Designing an antibody against a DUF1330 protein

The target is a DUF1330 domain-containing protein from Actinomycetes: MPAYVIVNFDVLDEVAGAAYAVAAQQSILAYGGHHLIAGPVPEPAEGSWDSAGFAVIEFPDMVTIKTWYDSSEYRRARDIREGKARVSMLFVDGISPGGFSHQAQ

The starting antibody Fv, numbered sequentially along its heavy (H:) and light (L:) chains: VH: QVQLQESGGGLVQPRGSLKLSCAASGFTFSSRSMNWVRQAPGKGLEWVARIRTVDNSIATYYADSVRDRFTISRDDSQSMLYLQMNNLKTEDTGIYYCVRDLLPLIFDYWGQGTTLTVSS VL: DIQLTQSPSSLAVSAGEKVTMNCKSSQNSITEEYDVSLIAWYRQKPGQSPKLLIYWASTRASGVPDRFTGSGSGTDFTLTISSVQAEDLAVYYCKQGGYYSTFGGGTKLEIK

Predicted complex (target, then binder):
């Protein structure tokens, strides 16, 4: 079952933010992940939303996400952004890609 | 969807002034770094200026060729980007593009451009 | 301070041929502190605004066909078009920089 990393972020230092993005992308690819959403600011429909950046990354499963998060590759990327960006990050289990759209059974 | 529309170009004499505008729509303007990039006739691209808003503060950056003559500004409430150009030189002639960052320091959306001609 | 030199300045090829163009920086970019590459490639068709093709040296932007490939590291970077099509007639620019961006001089691609 795929799992997802959902990220809100605000970049304080643009050079460090760009460097983090490159290193983070490398670490994500190394662990079989890929971005589904990279960079667009969400358009609020209801309520308030104050984060400038938004990303969704898909991985094969939750175990892989936790392995990636604790990896030396991602830790290197995380060190780049320390004090240079504000990040809120969630790990969420998904459903199979067809599961919710197939109701005929 | 995302649109960037430049305006305000025209013919100006040397040492004159002109203000360019860029109307943005289709995205949360205040969260994006914005740029001006220019292109002289038959020449390559030249980055001119950059502006961002972070924590209620404004940061601006300028190419050496325009420092102290050009001022980049923004109005986040109206989703407008501006470039005030003073003491214009013939070398400033070209197409001026309004440009948005996709990700930090990665330009993704370019407007159609507005043309400035500085000539006697 | 960073200068980007693109080569060749122009070339002409037949449709279907493979094209390689190069971008060399005078020194590592402002990413030297973080050991990463912030090279991007842009295509400008005649009479049009530039369009992003490649960023982070090798990542294809959304909607960019597979025939465009970016590669390289350090100071030497390459854009490859594996099978050139008529609509690829354009000038191609590389870009590097942090707070202060720098573009290369461009490579003009013509289709015979």
């Amino acid at each position: 079952m795929p799992a997802y990393v959902i990220v809100n972020f605000d970049v304080l230092d643009e050079v460090a933010g760009a460097a983090y993005a490159v290193a983070a992308q490398q670490s994500i690819l190394a662990y079989g992940g890929h971005h589904l959403i990279a960079g667009p600011v969400p358009e609020p429909a209801e309520g308030s939303w104050d984060s400038a950046g938004f990303a969704v990354i898909e991985f094969p499963d939750m175990v892989t996400i936790k392995t990636w998060y604790d990896s030396s590759e991602y830790r290197r990327a995380r060190d780049i952004r320390e004090g240079k960006a504000r990040v809120s990050m969630l790990f969420v289990d998904g459903i199979s890609p067809g599961g919710f759209s197939h109701q005929a059974q | 969807q995302v649109q960037l529309q430049e305006s305000g170009g025209g013919l100006v004499q040397p040492r004159g002034s002109l203000k360019l505008s860029c109307a943005a729509s289709g995205f949360t303007f205040s969260s994006r770094s914005m740029n001006w990039v220019r292109q002289a006739p038959g020449k390559g691209l030249e980055w001119v200026a950059r502006i961002r808003t972070v924590d209620n503060s404004i940061a601006t950056y300028y190419a050496d060729s325009v420092r102290d003559r050009f001022t980049i500004s923004r109005d986040d409430s109206q989703s407008m980007l501006y470039l005030q150009m003073n003491n214009l030189k013939t070398e400033d002639t070209g197409i001026y593009y309004c440009v948005r960052d996709l990700l930090p320091l990665i330009f993704d959306y370019w407007g159609q451009g507005t043309t400035l001609t500085v000539s006697s | 301070d960073i200068q980007l030199t693109q080569s060749p300045s122009s070339l002409a090829v037949s449709a279907g041929e493979k094209v390689t163009m190069n971008c060399k920086s005078s020194q590592n970019s402002i990413t030297e502190e973080y050991d990463v590459s912030l090279i991007a490639w842009y295509r400008q068709k005649p009479g049009q605004s530039p369009k992003l093709l490649i960023y982070w040296a090798s990542t294809r932007a959304s909607g960019v066909p597979d025939r465009f490939t970016g590669s390289g590291s350090g100071t030497d970077f390459t854009l490859t078009i594996s099978s050139v099509q008529a609509e690829d007639l354009a000038v191609y620019y590389c870009k590097q920089g942090g707070y202060y961006s720098t573009f290369g001089g461009g490579t003009k691609l013509e289709i015979k």

Every structure and binding outcome described here is computed rather than measured.

1. If L:L38A were built, would it bind the target better than the starting design? Probably not; it is predicted to fall short. This CDR-L1 leucine rests against A18 on a target helix, whereas alanine only grazes target V22. Other contacts shift too, including the loss of H:R50's salt bridge to target E14, which suggests that the smaller side chain changes how the antibody sits. The starting design remains the template, the best design so far.

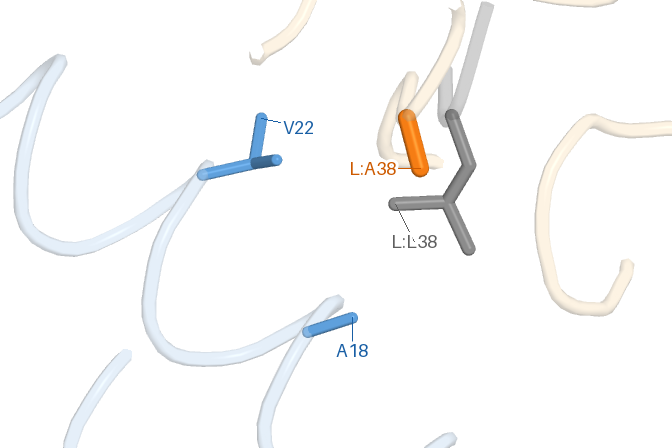
L:L38A near target A18 and V22, with the old side chain in gray, the new one in orange and target residues in blue. Only one of the repeated predictions is pictured each time, with dashes for its possible hydrogen bonds; only those that persist from model to model count as bonds in the text.

2. Suppose H:S31A/H:R52Y/H:L102I/L:L38A is introduced. Is binding predicted to drop? No, it is predicted to rise. In CDR-H2, H:Y52 lies against target E14, giving up the arginine's salt bridge there and its hydrogen bonds to the backbone of target V11 and L12. In CDR-H3, H:I102 settles onto target G39 and P40, a strand the leucine hardly reached. H:A31 keeps the serine's contact with target A52, and L:A38 now sits against target V22. Closer packing may outweigh the lost polar bonds, but no single swap can take the credit. All four enter the template.

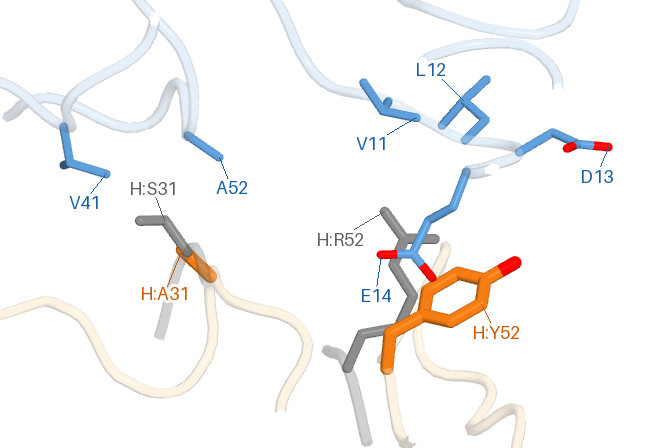
H:R52Y and H:S31A with target V11, L12, E14, V41 and A52.

3. What happens to binding with H:L103H? It likely falls sharply. This CDR-H3 leucine covers target F9, A38 and G39, while the histidine version has no reliable modelled pose. A polar ring is plausibly a poor match for this nonpolar patch of strand residues. The template stands.

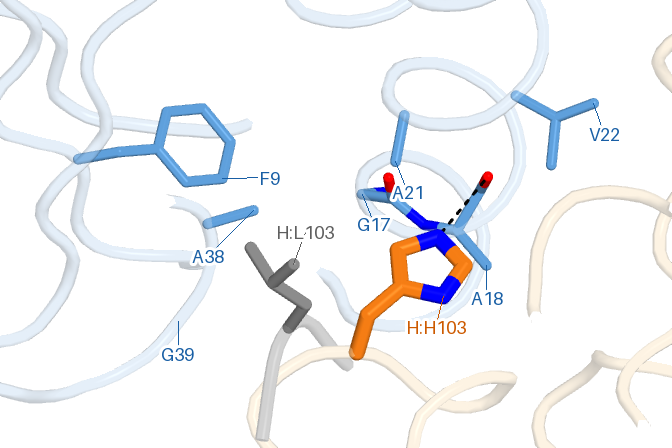
H:L103H with target F9, A21, A38 and G39.

4. Would an L:Y99N candidate beat the template? Probably not; weaker binding is expected. The CDR-L3 tyrosine hydrogen-bonds to target D13 and leans on V15 at the start of the helix. Asparagine merely brushes target E14 and V15, apparently too short to do either job, so the tyrosine stays.

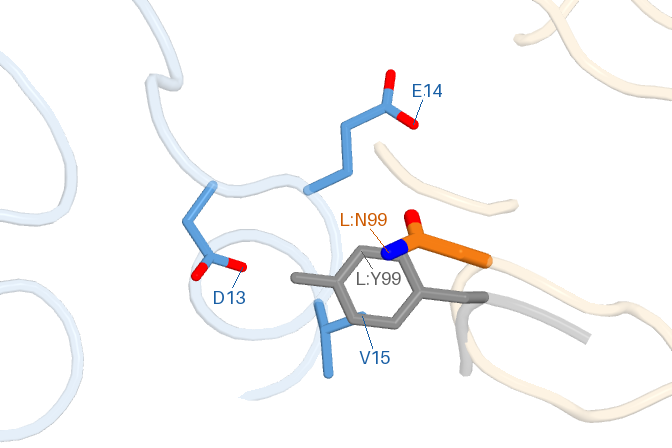
L:Y99N with target D13, E14 and V15.

5. Assume H:A31S/H:Y52R/H:I102Y/L:V36I is introduced. Is binding predicted to weaken? Yes, it is. The restored H:R52 forms a salt bridge with target E14, and H:Y102 adds a hydrogen bond to the backbone of target G39 while reaching V41. H:S31 and L:I36 keep their predecessors' partners. However, H:V54 leaves target L12, H:D55 loses target R86, and H:L103 slips off target A38. The new bonds may not repay those losses, and none of the swaps is kept.

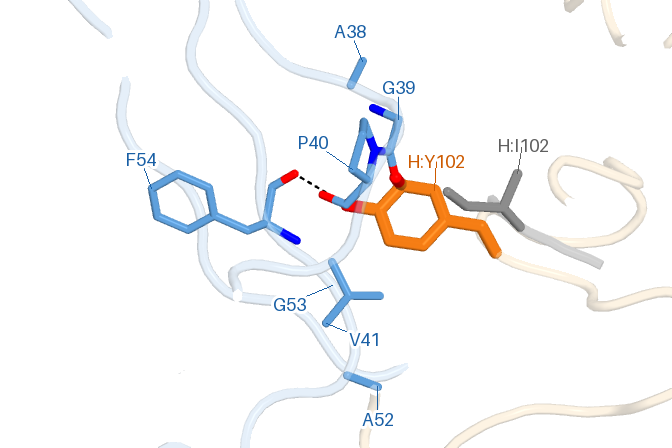
H:I102Y with target G39, P40 and V41.

6. How does binding respond to H:L105S? It likely drops steeply. The CDR-H3 leucine lies across V15 and A18 on the target helix, and with serine the complex cannot be modelled with confidence. A small polar side chain presumably leaves that greasy surface uncovered. Leucine stays.

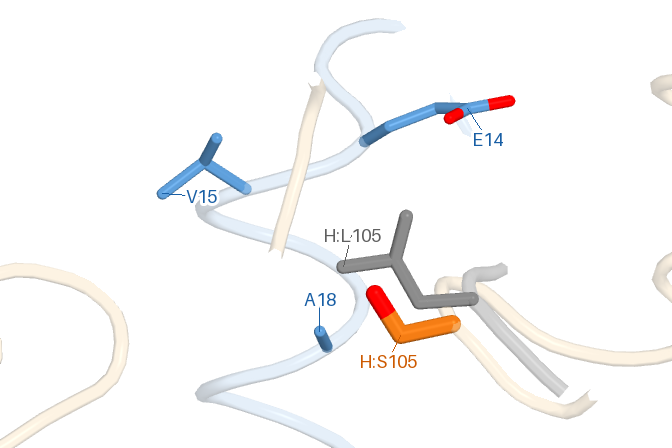
H:L105S with target E14, V15 and A18.

7. If H:D55Y were made, would it outdo the template? Probably not; it is predicted to bind less well. The CDR-H2 aspartate forms a salt bridge with target R86, which neutral tyrosine only skims. H:N56 takes over target L12 from H:V54, and L:Y99 loses its hydrogen bond to target D13. The charge pair may help hold this loop in position, and the aspartate is retained.

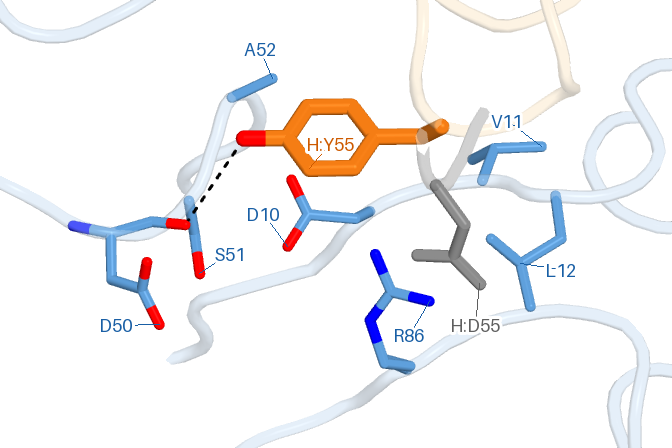
H:D55Y with target V11, L12 and R86, the old binder laid onto the new pose.

8. Suppose the template takes H:A31D/H:R32Y/H:Y52R/L:T59N. Is binding predicted to drop? Yes, and by a lot, with no dependable pose. In the template, H:A31 touches target A52, H:R32 hydrogen-bonds to the backbone of target G39 and A52, H:Y52 rests on target E14, and L:T59 hydrogen-bonds to target Q25. With all of these changed together, the cause cannot be assigned. The candidate is set aside.

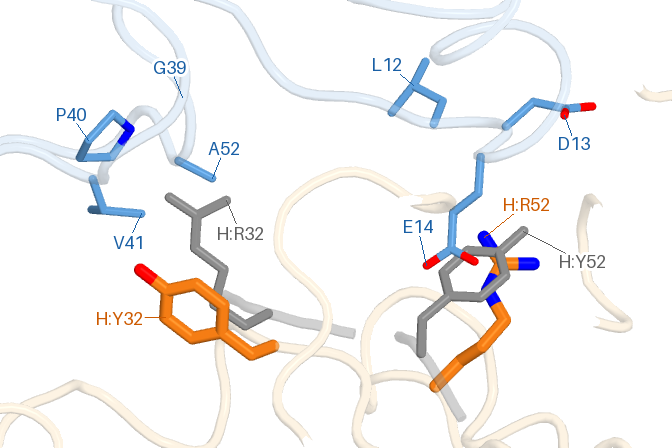
H:Y52R and H:R32Y with target E14, G39, V41 and A52.

9. What does L:D35I do to binding? It likely lowers it. This CDR-L1 aspartate hydrogen-bonds through its backbone to target R76. Isoleucine instead contacts target V15, while neighboring L:Y34 loses target V15 and A16, and H:L103 loses target A38. The new contact seems to come at the expense of existing ones, so the template is unchanged.

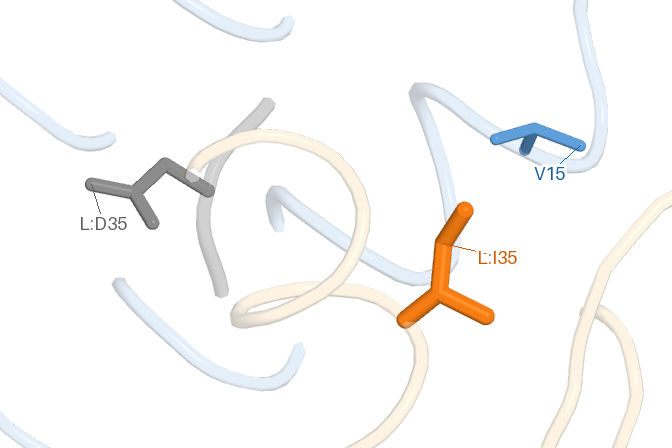
L:D35I with target V15, the old binder laid onto the new pose.

10. Would a candidate carrying H:S33I/H:R50I/H:P104F/L:T59E bind better than the template? Probably not; it is predicted to fall far short, and no convincing pose emerges. Isoleucines cannot supply H:S33's hydrogen bond or H:R50's salt bridge to target E14. Phenylalanine replaces a compact proline nestled against target V11, E14, G17 and A18, and glutamate replaces the threonine bonded to target Q25. Stranding the charge of E14 or crowding the helix could each be responsible. Nothing carries forward.

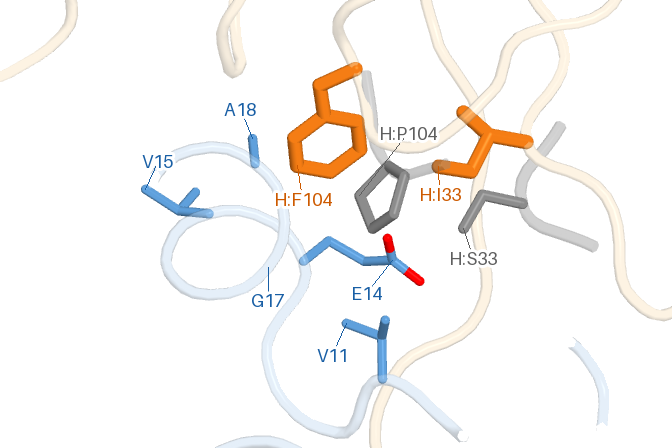
H:P104F and H:S33I with target V11, E14, G17 and A18.

11. Assume H:F107M is introduced. Is binding expected to fall? No, it is expected to improve. Neither side chain at this CDR-H3 position makes lasting contact with the target. Elsewhere, hydrogen bonds from H:R32 to target A52 and from L:D35 to target R76 disappear, so the contacts do not explain the gain. An indirect effect on loop shape is possible. H:M107 joins the template.

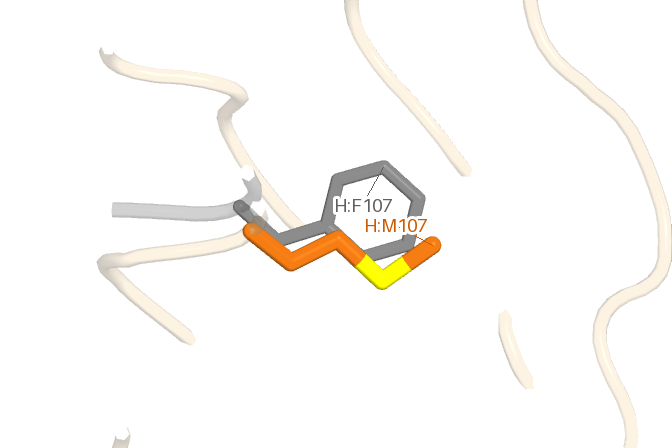
H:F107M, with no target residue close enough to be drawn.

12. What happens to binding with L:Y34L? It likely goes down. The CDR-L1 tyrosine spans target V15, A16, A19 and I80, linking two helices. Leucine keeps target I80 and picks up A23 and R76, but lets go of the start of the first helix. The broad ring appears to cover this surface better, and it stays.

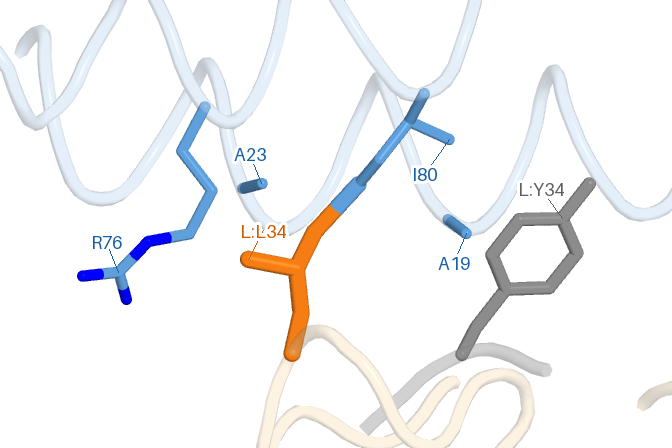
L:Y34L with target A19, A23, R76 and I80, the old binder laid onto the new pose.

13. If H:R32Y were made on its own, would it beat the template? Most likely, yes. The CDR-H1 arginine hydrogen-bonds to the backbone of target G39. Tyrosine bonds to the backbone of target V41 instead and also packs against that residue, which H:A31 now touches too. Combining a hydrogen bond with nonpolar cover probably suits this spot, so the collapse of candidate 8 likely owed more to its other swaps or their combination. H:Y32 enters the template.

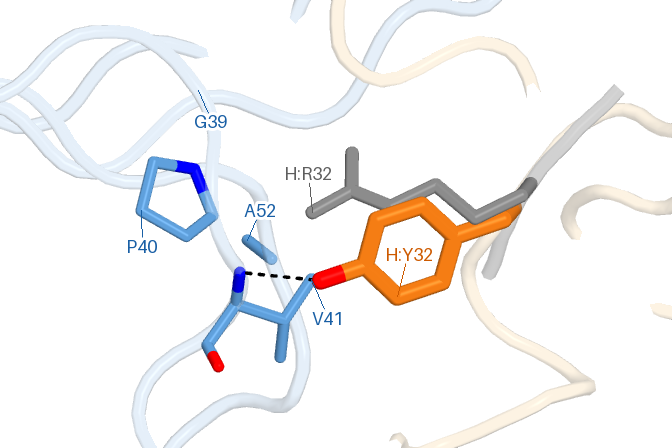
H:R32Y with target G39, P40, V41 and A52.

14. Suppose H:Y52H/H:D55N/H:L105N/L:Y99M is introduced. Is binding predicted to drop? Yes, heavily, and the pose becomes uncertain. By now H:Y52 hydrogen-bonds to the backbone of target V11 and rests on V11 and E14, which may be beyond histidine's reach. The other swaps remove the charge paired with target R86, the leucine on target V15 and A18, and the hydroxyl available to target D13. Those three positions each suffered when changed alone, so several losses may add up. The template stands.

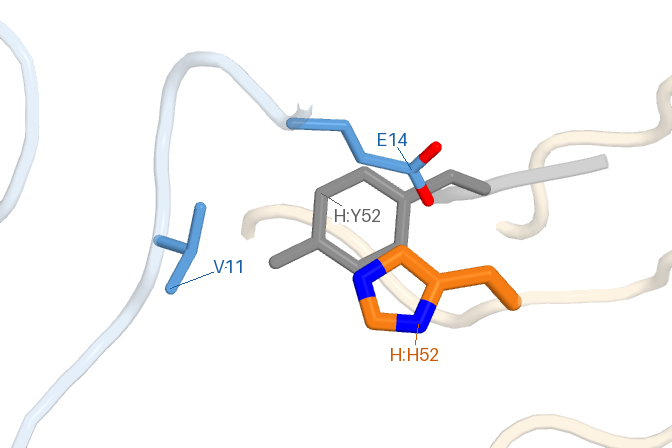
H:Y52H with target V11 and E14.

15. How does binding fare with H:F27K/H:L103Q/H:P104Y/L:W56Y? It likely declines sharply. H:Q103 trades packing on target A38 and G39 for a hydrogen bond to the backbone of target A52, while H:Y104 extends the proline's footprint to target F9. In CDR-L2, L:Y56 gives up the tryptophan's contacts with target Q25 and H35 for A18 and V22. Position H:27 stays peripheral, and H:R50 loses its salt bridge to target E14. Disturbing CDR-H3 is a plausible cause, though it is not isolated here. None of these swaps is kept.

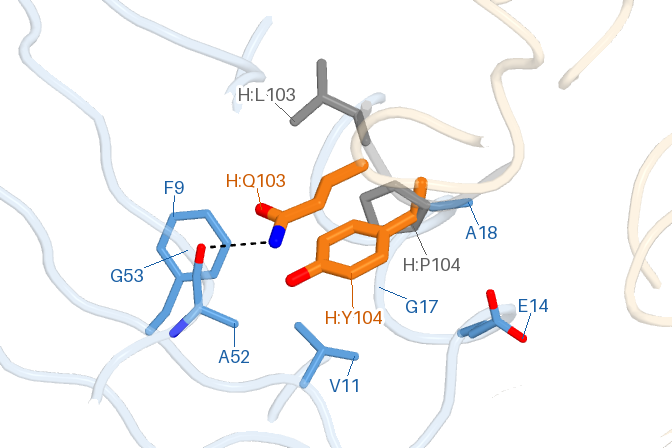
H:P104Y and H:L103Q with target F9, V11, G17, A18 and A52.

16. Would an H:L103F candidate bind better than the template? Probably not; it is predicted to be much weaker. Phenylalanine keeps target G39 and reaches F9 and A21, but loses the leucine's contact with A38. Since histidine also fares badly, as does the candidate containing glutamine, this site seems to need leucine's shape as well as its nonpolar character. Leucine remains.

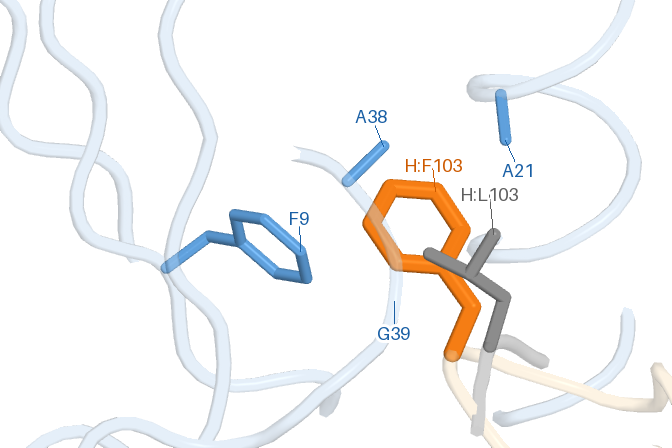
H:L103F with target F9, A21, A38 and G39.

17. Assume H:G26E is introduced. Is binding predicted to weaken? Yes. Both glycine and glutamate at this edge of CDR-H1 make only marginal contact with target E43, and the contacts offer no clear explanation. Repulsion between like charges or the loss of glycine's backbone freedom might contribute. Glycine stays.

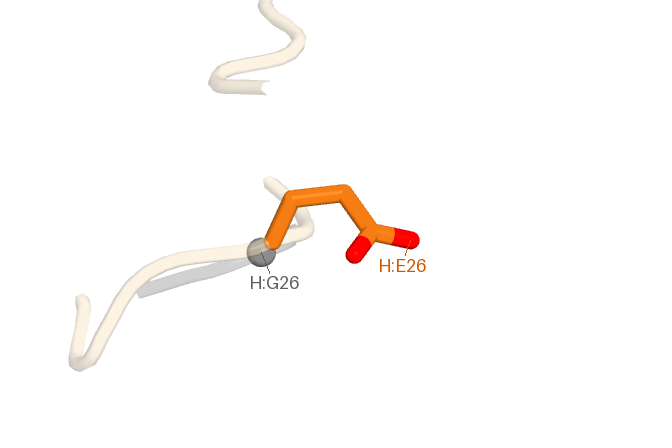
H:G26E, with no target residue near enough to be drawn.

18. What happens to binding with H:G26H/H:R50Y/H:V54L/L:A38Q? It likely drops a long way, with no trustworthy pose. Tyrosine removes the charge that H:R50 pairs with target E14. Larger side chains also replace H:V54 against target L12, L:A38 against target V22, and the peripheral glycine. Lost charge pairing and crowding are both possible causes, and the template is kept.

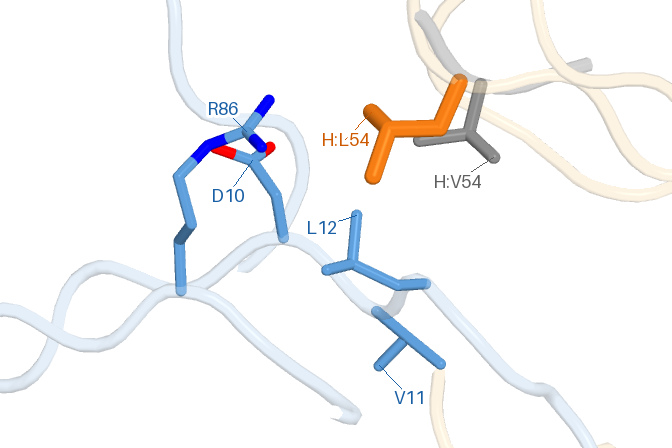
H:V54L with target D10, V11, L12 and R86.

The best design overall is candidate 13, which carries H:S31A/H:R32Y/H:R52Y/H:L102I/H:F107M/L:L38A. It has a confidently modelled interface and is predicted to bind far better than the starting design.

Its sequence is: VH: QVQLQESGGGLVQPRGSLKLSCAASGFTFSAYSMNWVRQAPGKGLEWVARIYTVDNSIATYYADSVRDRFTISRDDSQSMLYLQMNNLKTEDTGIYYCVRDILPLIMDYWGQGTTLTVSS VL: DIQLTQSPSSLAVSAGEKVTMNCKSSQNSITEEYDVSAIAWYRQKPGQSPKLLIYWASTRASGVPDRFTGSGSGTDFTLTISSVQAEDLAVYYCKQGGYYSTFGGGTKLEIK

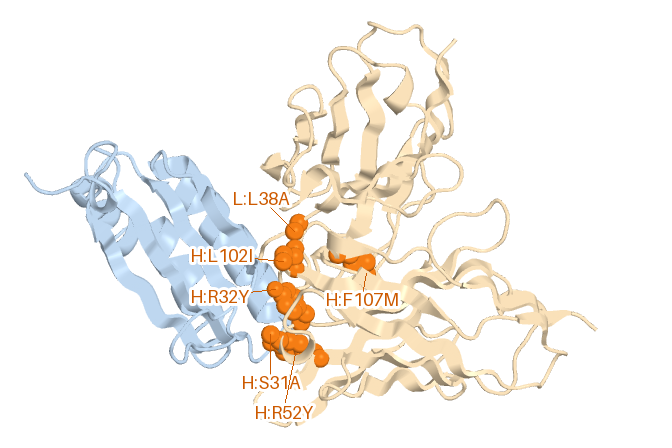
The whole final complex, with the target in pale blue, the binder in pale orange and side chains that differ from the start as orange spheres.

What does this target want from a binder? The predictions favor a closely fitted, nonpolar CDR-H3, with leucine at H:103 on target A38 and G39 and leucine at H:105 on target V15 and A18. Compact H:P104 and branched H:I102 complete that surface, though neither is tested alone. Around it, they favor tyrosines: H:Y32 on target V41, L:Y34 across the helices, L:Y99 at target D13 and V15, and, on less direct evidence, H:Y52 at target V11 and E14. Methionine is preferred to phenylalanine at H:107, away from the target.

The favored design also gives the target's charges suitable partners, with H:R50 and H:S33 at target E14 and H:D55 at target R86, while L:W56 and L:T59 meet target Q25. The predictions argue against rings or polar groups at H:103, polar replacements at H:105, smaller residues at L:34 or L:99, breaking those salt bridges, isoleucine at L:35 and glutamate at H:26. Context matters too: L:L38A lowers predicted binding alone, yet belongs to the best combination.